A phenylalanine on a β-strand, with leucines and isoleucines around it, is the landmark of this site on a deoxynucleoside kinase domain-containing protein from flowering plants (Mesangiospermae). The binder is a helical minibinder of 87 residues. Every structure here is computed, and so is each verdict on whether binding rises, falls or holds.

Target: MVEFLQSSVGIIHKNHAESITLFIKESVDEEVKDTDTSKPCRRKRLTFCVEGNISVGKSTFLQRIANETIELRDLVEIVPEPVAKWQDIGPDHFNILDAFYAEPQRYAYTFQNYVFVTRVMQERESSSGIKPLRLMERSVFSDRMVFVRAVHEAKWMNEMEISIYDSWFDPVVSSLPGLVPDGFIYLRASPDTCHKRMMVRKRSEEGGVSLDYLQGLHEKHESWLLPSKGQGSGLLSVSQLPIHMEGSLHPEIRDQVFFLEGDHMHSSIQKVPALILDCENDIDFNKDIEAKRQH

Starting binder: GEEERERFVKRLRDLAAFLAFFVLNSDDDEDDKLAQARVIVKMLIFLAKNDPDKEEVLSTHNFSKERLERFEKFAEEQKKIIELLRQ

Modelled complex:
């Protein structure tokens, strides 16, 4: 282990490599103790919801975690967005995702309710998992705070439809505490970048997604997950961490972590922290395509 | 490419720091905290394997004292988590 840390990782100081080796060894020994099946309680695990605009790279980020770190496979459960269920409804294999983008006023309410149902089902189906970290691609809260809000502002859902949606949303979230994540991870990129990535992706349903729609979704993510000085946003700066927590938040991420607050925020996610990850530069893949064209 | 890998490594480091925040502030029982701390340790092992120093970047990179100090501080914080869990 020490030789590996020095030769393969480049940890030059032997005493640092030895300290890391001891920490890893002790953690492995504790893992053996955790296999005791006589415990009466279910194991508490951490759940983070990975949020971001259409085509920001959520699936790519999650796949890299799953595929590039074999050591994490037994410890991290990845729960992808249930897009396949939206593409195949009933005996006629109806694609409500395609229908929504083709006729948003006709399908917005039905689509948003089905997204909510399938998201709840997927959380429940994964709730019996024992892996200590669960990473979920989006949440019921992004459905409500971003997508329902966006379709309402577009007048594709009215006040009566919002009221009906919330009459389900509120009691379901109150009854199923597993729907409330421990934290959010916001993958952040400009709408222009997301639009370019979407065009490279060529998912057929997304052919109806305009830059204006992506801009609206971006604004909803920003007002939800980032601090704002606007009266209606309700976000507060994370610089006011409780004193007992200040030492536990690593300095490297203090300017990337915000605590959700505000009257518009659902009560169950008040004070939930959000980590902001910059994904703008992931367009290097697109630069390679443009360089070929310029030849 | 190399830049894309460096960004992923940085994001994984930020995620590990975020996860450590929860373990340090959790009222969960010690066995649950230990299981969560194992995720941090495995992320740390991956970060150790993928430090830009060990790869092709060794010939062109800026192995910085700052990066080393951040890694050492992060490892020390993980030690605090393990000691807390042993109470």
């Amino acid at each position: 282990m020490v030789e590996f840390l020095q030769s393969s990782v480049g940890i030059i100081h032997k005493n640092h490599a030895e300290s890391i080796t001891l920490f890893i060894k002790e953690s492995v020994d504790e893992e053996v103790k955790d296999t005791d099946t006589s415990k009466p309680c279910r194991r508490k695990r951490l759940t983070f919801c990975v949020e971001g605009n259409i085509s920001v790279g959520k699936s790519t980020f999650l796949q890299r975690i799953a595929n590039e770190t074999i050591e994490l496979r037994d410890l991290v459960e990845i729960v992808p967005e249930p897009v396949a269920k939206w593409q195949d409804i009933g005996p006629d294999h109806f694609n409500i995702l395609d229908a929504f983008y083709a006729e948003p006023q006709r399908y917005a309410y039905t689509f948003q309710n089905y997204v909510f149902v399938t998201r709840v089902m997927q959380e429940r189906e994964s709730s019996s998992g024992i892996k200590p970290l669960r990473l979920m691609e989006r949440s019921v809260f992004s459905d409500r705070m971003v997508f329902v809000r966006a379709v309402h502002e577009a007048k594709w859902m009215n006040e009566m439809e919002i009221s009906i949606y919330d009459s389900w949303f509120d009691p379901v979230v109150s009854s199923l505490p597993g729907l409330v994540p421990d934290g959010f991870i916001y993958l952040r990129a400009s709408p222009d970048t997301c639009h370019k990535r979407m065009m490279v992706r060529k998912r057929s349903e997304e052919g109806g997604v305009s830059l204006d729609y992506l801009q609206g979704l971006h604004e909803k993510h920003e007002s939800w997950l980032l601090p704002s000085k606007g009266q209606g946003s309700g976000l507060l700066s994370v610089s006011q961490l409780p004193i007992h927590m200040e030492g536990s938040l690593h300095p490297e991420i203090r300017d990337q972590v915000f605590f959700l607050e505000g009257d518009h925020m659902h009560s169950s996610i008040q004070k939930v922290p959000a980590l902001i990850l910059d994904c703008e530069n992931d367009i290097d893949f697109n630069k390679d395509i443009e360089a070929k064209r310029q030849h | 490419g190399e830049e894309e890998r460096e960004r992923f490594v940085k994001r994984l480091r930020d995620l590990a720091a975020f996860l450590a925040f929860f373990v340090l502030n959790s009222d969960d029982d010690e066995d649950d905290k230990l299981a969560q701390a194992r995720v941090i340790v495995k992320m740390l092992i991956f970060l150790a394997k993928n430090d830009p120093d060990k790869e092709e970047v060794l010939s062109t990179h800026n192995f910085s004292k700052e990066r080393l100090e951040r890694f050492e501080k992060f490892a020390e914080e993980q030690k605090k988590i393990i000691e807390l869990l042993r109470q």

Replacements are always in the binder, and the residues they contact belong to the target.

The first candidate combines R7A and D14A in helix 1 with K42R in helix 2. Arg7 pairs with Asp282, Asp14 hydrogen-bonds to Gln256, and Lys42 lies against Glu71 and Leu75. The set is predicted to strengthen binding and becomes the parent. In a shifted pose, the alanines give up those polar links, while Arg42 adds a salt bridge to Asp74 and a hydrogen bond to Glu71's backbone. Arginine's branched, charged tip plausibly suits this acidic edge, though its contribution isn't isolated.

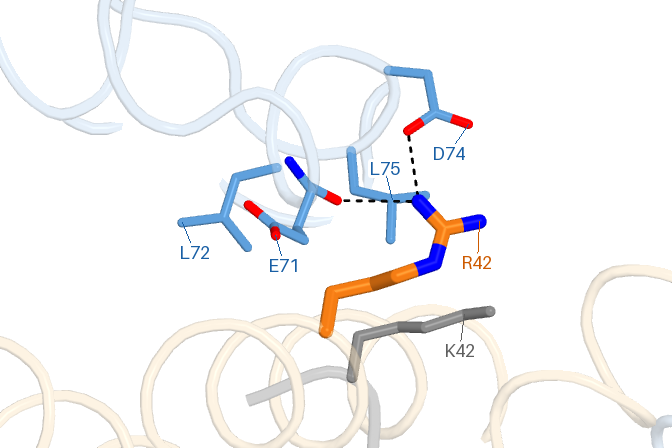
K42R, with the old side chain gray, the new one orange, and the target's Glu71, Asp74 and Leu75 blue. Throughout, dashed lines are the polar contacts of just the one model drawn; a bond that most other predictions lack is treated as absent in the text.

Next come F8P, L19N and L24Y, all in helix 1. Phe8 covers Phe61, Arg64 and Ile65; Leu19 meets Leu46 and Phe48; Leu24 touches His16 and Ser248. This candidate is far less likely to bind, by the model. Pro8 retains only Arg64, Asn19 hardly reaches the strands, and Tyr24 has no stable partner. Proline probably disturbs the helix, and a polar amide is a poor match for greasy neighbors.

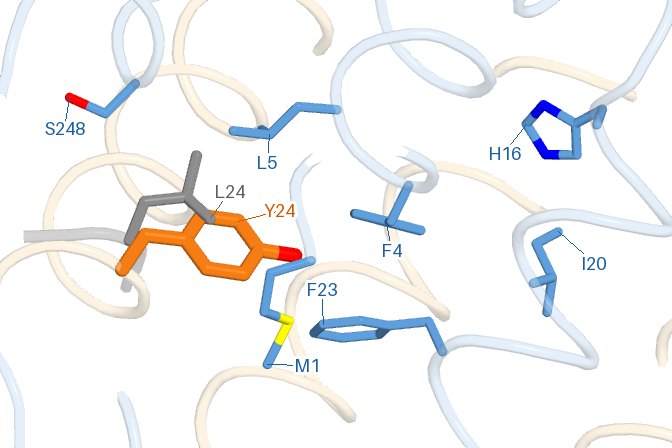
L24Y, shown with the target's His16, Ile20, Phe23 and Ser248.

Another candidate carries V9L, F22M and D28L. Val9 has no lasting target contact, Phe22 rests on Leu46, Phe48, Asp182 and Pro273, and the loop residue Asp28 pairs with Lys44. It outperforms the parent in silico, so all three carry forward. Leu9 stays off the interface, Met22 keeps most of the ring's partners, and Leu28 trades the salt bridge for packing against Lys44 and Leu46. Extending nonpolar coverage into the loop may be what helps.

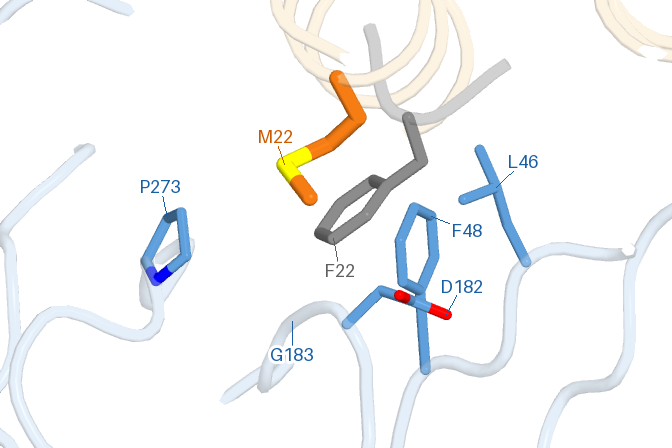
F22M beside the target's Leu46, Phe48, Asp182 and Pro273.

L15S, L19Y and V39H alter the hydrophobic center. Both leucines touch Phe48, while Val39 in helix 2 sits on Leu75, Pro132 and Leu133. The predicted effect is strongly negative. Ser15 only grazes the target, His39 loses Leu133, and Tyr19 adds Leu46 as the pose moves. Serine likely leaves a gap, and the two rings may crowd the space.

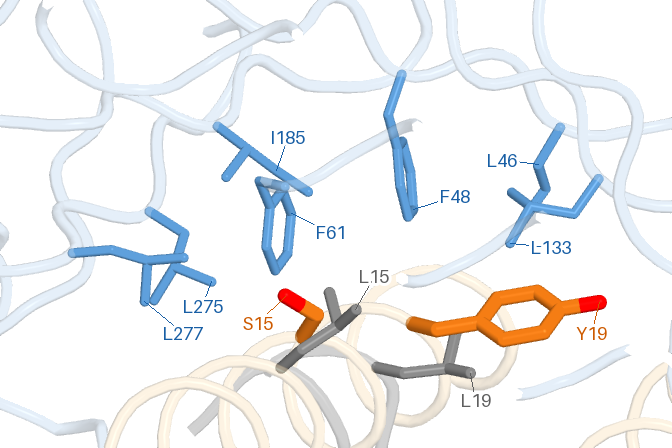
L19Y and L15S among the target's Leu46, Phe48, Leu133 and Ile185.

With F8L, D29W and F46K, the affected contacts are Phe8's helical patch, Asp29's salt bridge to Arg43, and Phe46's packing against Thr69 and Glu71. These replacements are expected to reduce affinity sharply. The binder docks differently: Leu8 leaves Phe61 and Ile65, Trp29 finds Leu46, and Lys46 holds nothing consistently. Losing two aromatic supports could explain the rearrangement.

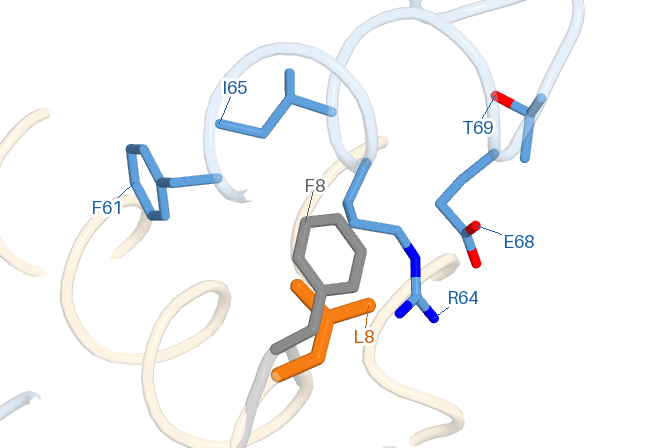
F8L near the target's Phe61, Arg64, Ile65 and Glu68.

R11A, A14S and K79E follow. Arg11 lies along Phe61, Leu277 and Cys279, bonds to Asp278's backbone and pairs with Asp282. Ala14 just brushes the target, and Lys79 in helix 4 has no steady partner. Predicted binding is about unchanged, and the parent stays. Ala11 touches Phe61 and Ile283, while Ser14 and Glu79 add little. The binder's Ala7 and Phe8 pick up Ile283 and Phe285, perhaps offsetting the lost polar links.

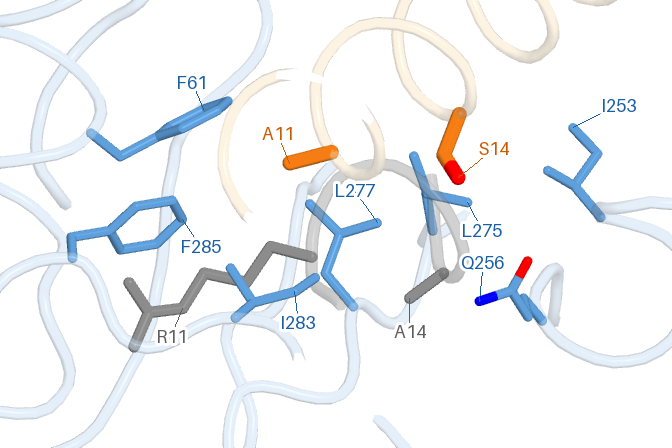
R11A and A14S with the target's Phe61, Ile253, Leu277 and Ile283.

The next candidate has L28K, D32N and K49Y. Leu28 contacts Lys44 and Leu46, and in helix 2, Asp32 pairs with Arg43 and Lys49 with Glu71. It underperforms in silico. Lys28 gains a salt bridge to Asp182, but neutral Asn32 loses the Arg43 pairing and Tyr49 disengages. Poorer charge matching along helix 2 is one possible cause.

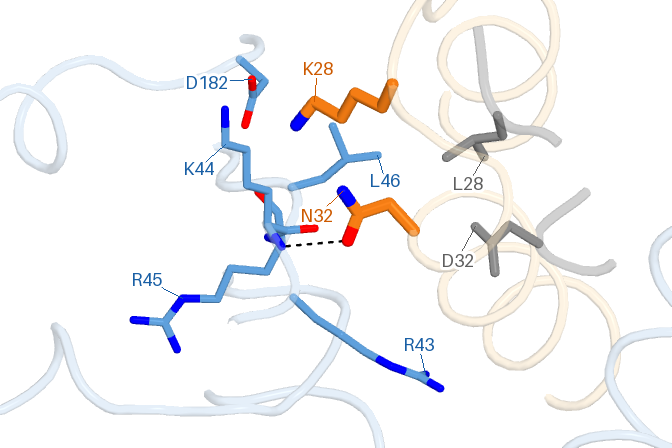
D32N and L28K by the target's Arg43, Lys44, Leu46 and Asp182, with the old binder laid onto the new pose.

Then come A17H, D29N and L85F. Ala17 meets His250 and Ile253, Asp29 pairs with Arg43, and Leu85 in helix 4 has no regular target contact. The predicted effect is neutral, so none is kept. His17 adds Glu252, Phe85 adds nothing, and Arg43 loses its bridges to both binder positions 29 and 32. Those bridges thus look dispensable here, which cautions against blaming D32N alone for the previous result.

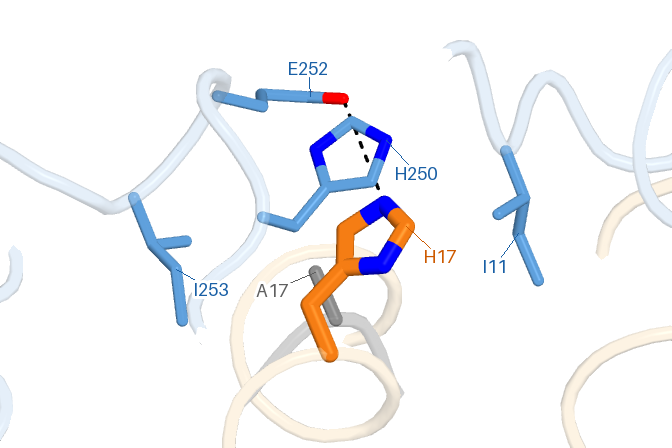
A17H alongside the target's His250, Glu252 and Ile253.

R11K, L19V and S64A change the arginine paired with Asp282, the leucine on Phe48 and Leu133, and a helix 3 serine with no stable partner. This combination is expected to enhance affinity and becomes the parent. Lys11 keeps the salt bridge, Val19 keeps both partners, and Ala64 remains out of contact. As the pose adjusts, the binder's Leu12 reaches Ile65, and its Phe18 gains Ile185 and Ile253. Slightly smaller side chains may let helix 1 seat more closely.

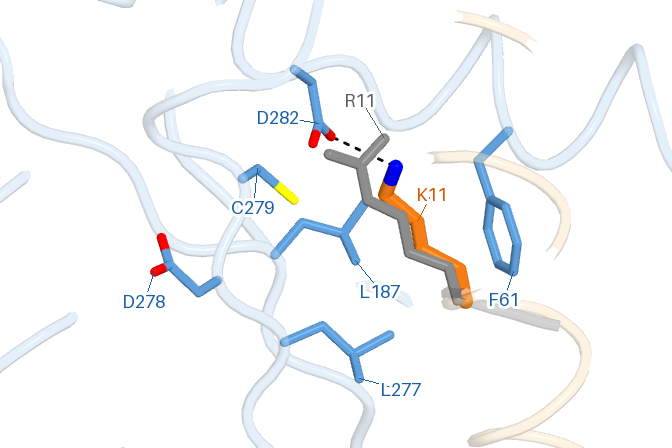
R11K near the target's Phe61, Leu277 and Asp282.

In the candidate with K11N, F46W and F63Y, the outgoing residues are Lys11 on Phe61, Leu277 and Asp282, Phe46 on Thr69 and Glu71, and helix 3's Phe63 on Ser248, Leu249 and His250. It is predicted to weaken binding. Each newcomer makes a hydrogen bond to target backbone, yet Asn11 loses Phe61 and Asp282, and the binder's Phe18 and Phe21 shed hydrophobic contacts. The added bonds apparently don't repay the looser packing.

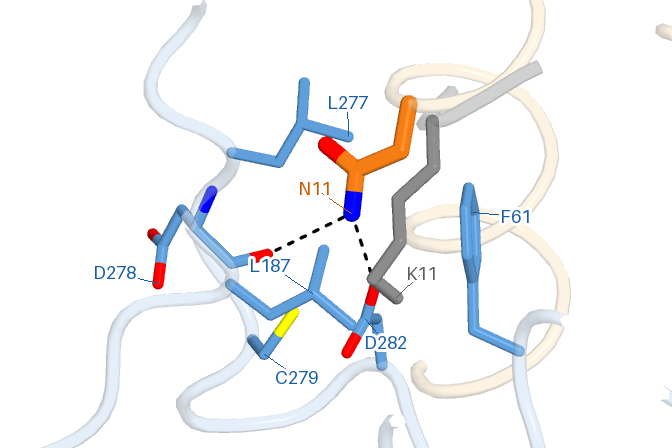
K11N with the target's Phe61, Leu277, Asp278 and Asp282.

R5Q, K11A and R67H replace an arginine skimming Arg64, that same lysine, and a helix 3 arginine bonded to Gly247's backbone. Binding holds about level in the model, and the parent stands. Gln5 hydrogen-bonds to Arg64, Ala11 touches Phe61 and Phe285, and His67 only just reaches Gly247. Again the Asp282 bridge seems optional, perhaps because nonpolar contact compensates.

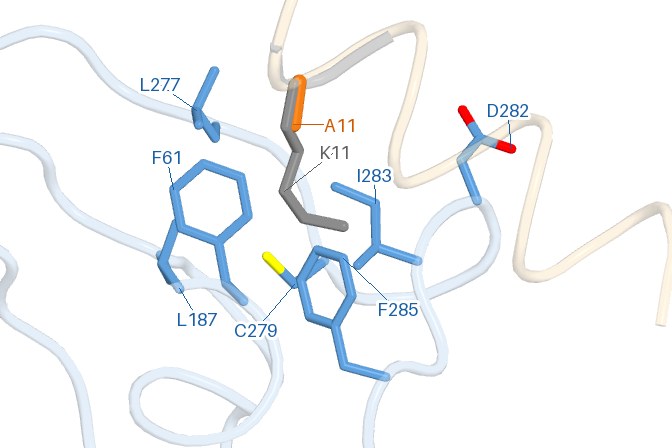
K11A beside the target's Phe61, Asp282 and Phe285.

N25V, R42Y and F63G involve Asn25's hydrogen bond to Ser248, Arg42's links to Glu71 and Asp74, and Phe63's hold on the Ser248–His250 stretch. By the model, this candidate is less likely to bind. Val25 and Tyr42 still pack but lose their polar bonds, and Gly63 lets go. Any of these losses could contribute, and glycine may also loosen helix 3.

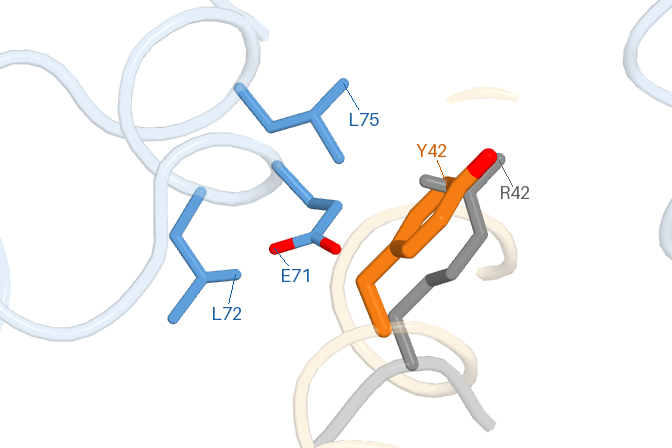
R42Y by the target's Glu71, Leu72 and Leu75, with the old binder overlaid on the new pose.

K11L, F18I and R42M alter Lys11 and Arg42, each paired with an aspartate, along with Phe18, which nestles among Phe48, Gly183, Ile185, Ile253, Val257, Pro273 and Leu275. The candidate underperforms badly in silico. Leu11 and Met42 pack without salt bridges, and Ile18 loses Gly183, Ile185 and Pro273. Since position 11 can spare its charge, an underfilled pocket and the missing arginine are likelier causes.

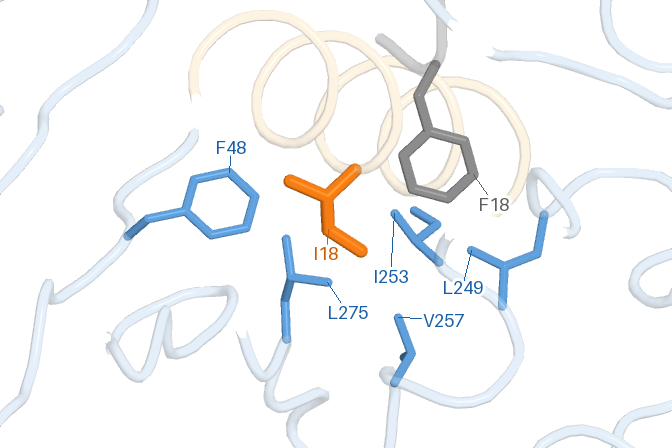
F18I among the target's Phe48, Ile253, Val257 and Leu275, with the old binder superposed on the new pose.

F18Y, D27Y and R42F change the same pocket residue, a loop aspartate grazing Lys44, and the arginine at Glu71 and Asp74. A large drop in affinity is predicted. Tyr18 hydrogen-bonds to the backbone of Phe184 and Pro273 but loses Gly183 and Ile253, Tyr27 finds no partner, and Phe42 only packs. Accommodating the hydroxyl may displace the ring, though losing Arg42 again confounds that reading.

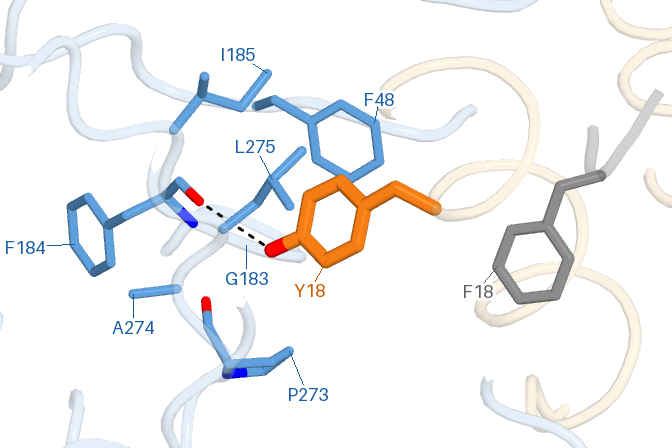
F18Y near the target's Phe48, Phe184, Ile185 and Pro273, with the old binder laid over the new pose.

The best design carries R7A, V9L, R11K, D14A, L19V, F22M, D28L, K42R and S64A. It far outperforms the starting binder in silico, with a confidently predicted interface.

Final binder: GEEEREAFLKKLRALAAFVAFMVLNSDLDEDDKLAQARVIVRMLIFLAKNDPDKEEVLSTHNFAKERLERFEKFAEEQKKIIELLRQ

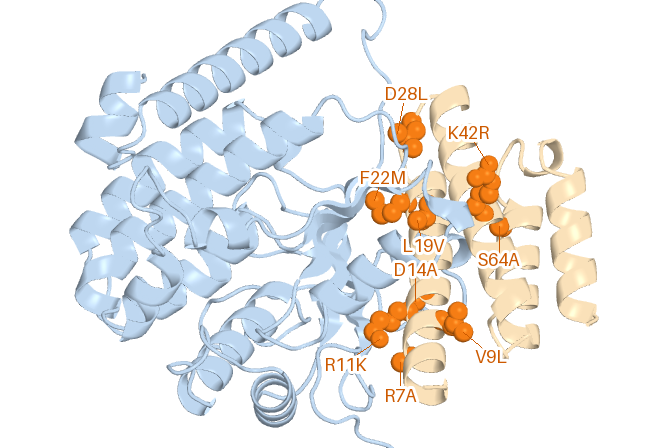
The whole final complex, target pale blue and binder pale orange, with side chains that differ from the start as orange spheres.

Because replacements came in groups, the preferences at single positions are inferences. The predictions favor a hydrophobic helix 1 over the target's Phe48 and its neighbors: phenylalanine at binder position 18, leucine at 15, compact valine at 19 and methionine at 22, with Phe21 and Leu28 extending the coverage. Farther out, they favor the binder's Phe8 against the target's Phe61 and Ile65, Val39 against Pro132 and Leu133, and phenylalanines at 46 and 63.

At the rim, the model prefers arginine at binder position 42, facing the target's Glu71 and Asp74, while position 11 accepts lysine, arginine or alanine. It disfavors candidates that put proline in helix 1, bring polar side chains into the hydrophobic center, shrink the aromatic anchors, or gain hydrogen bonds at the expense of close packing.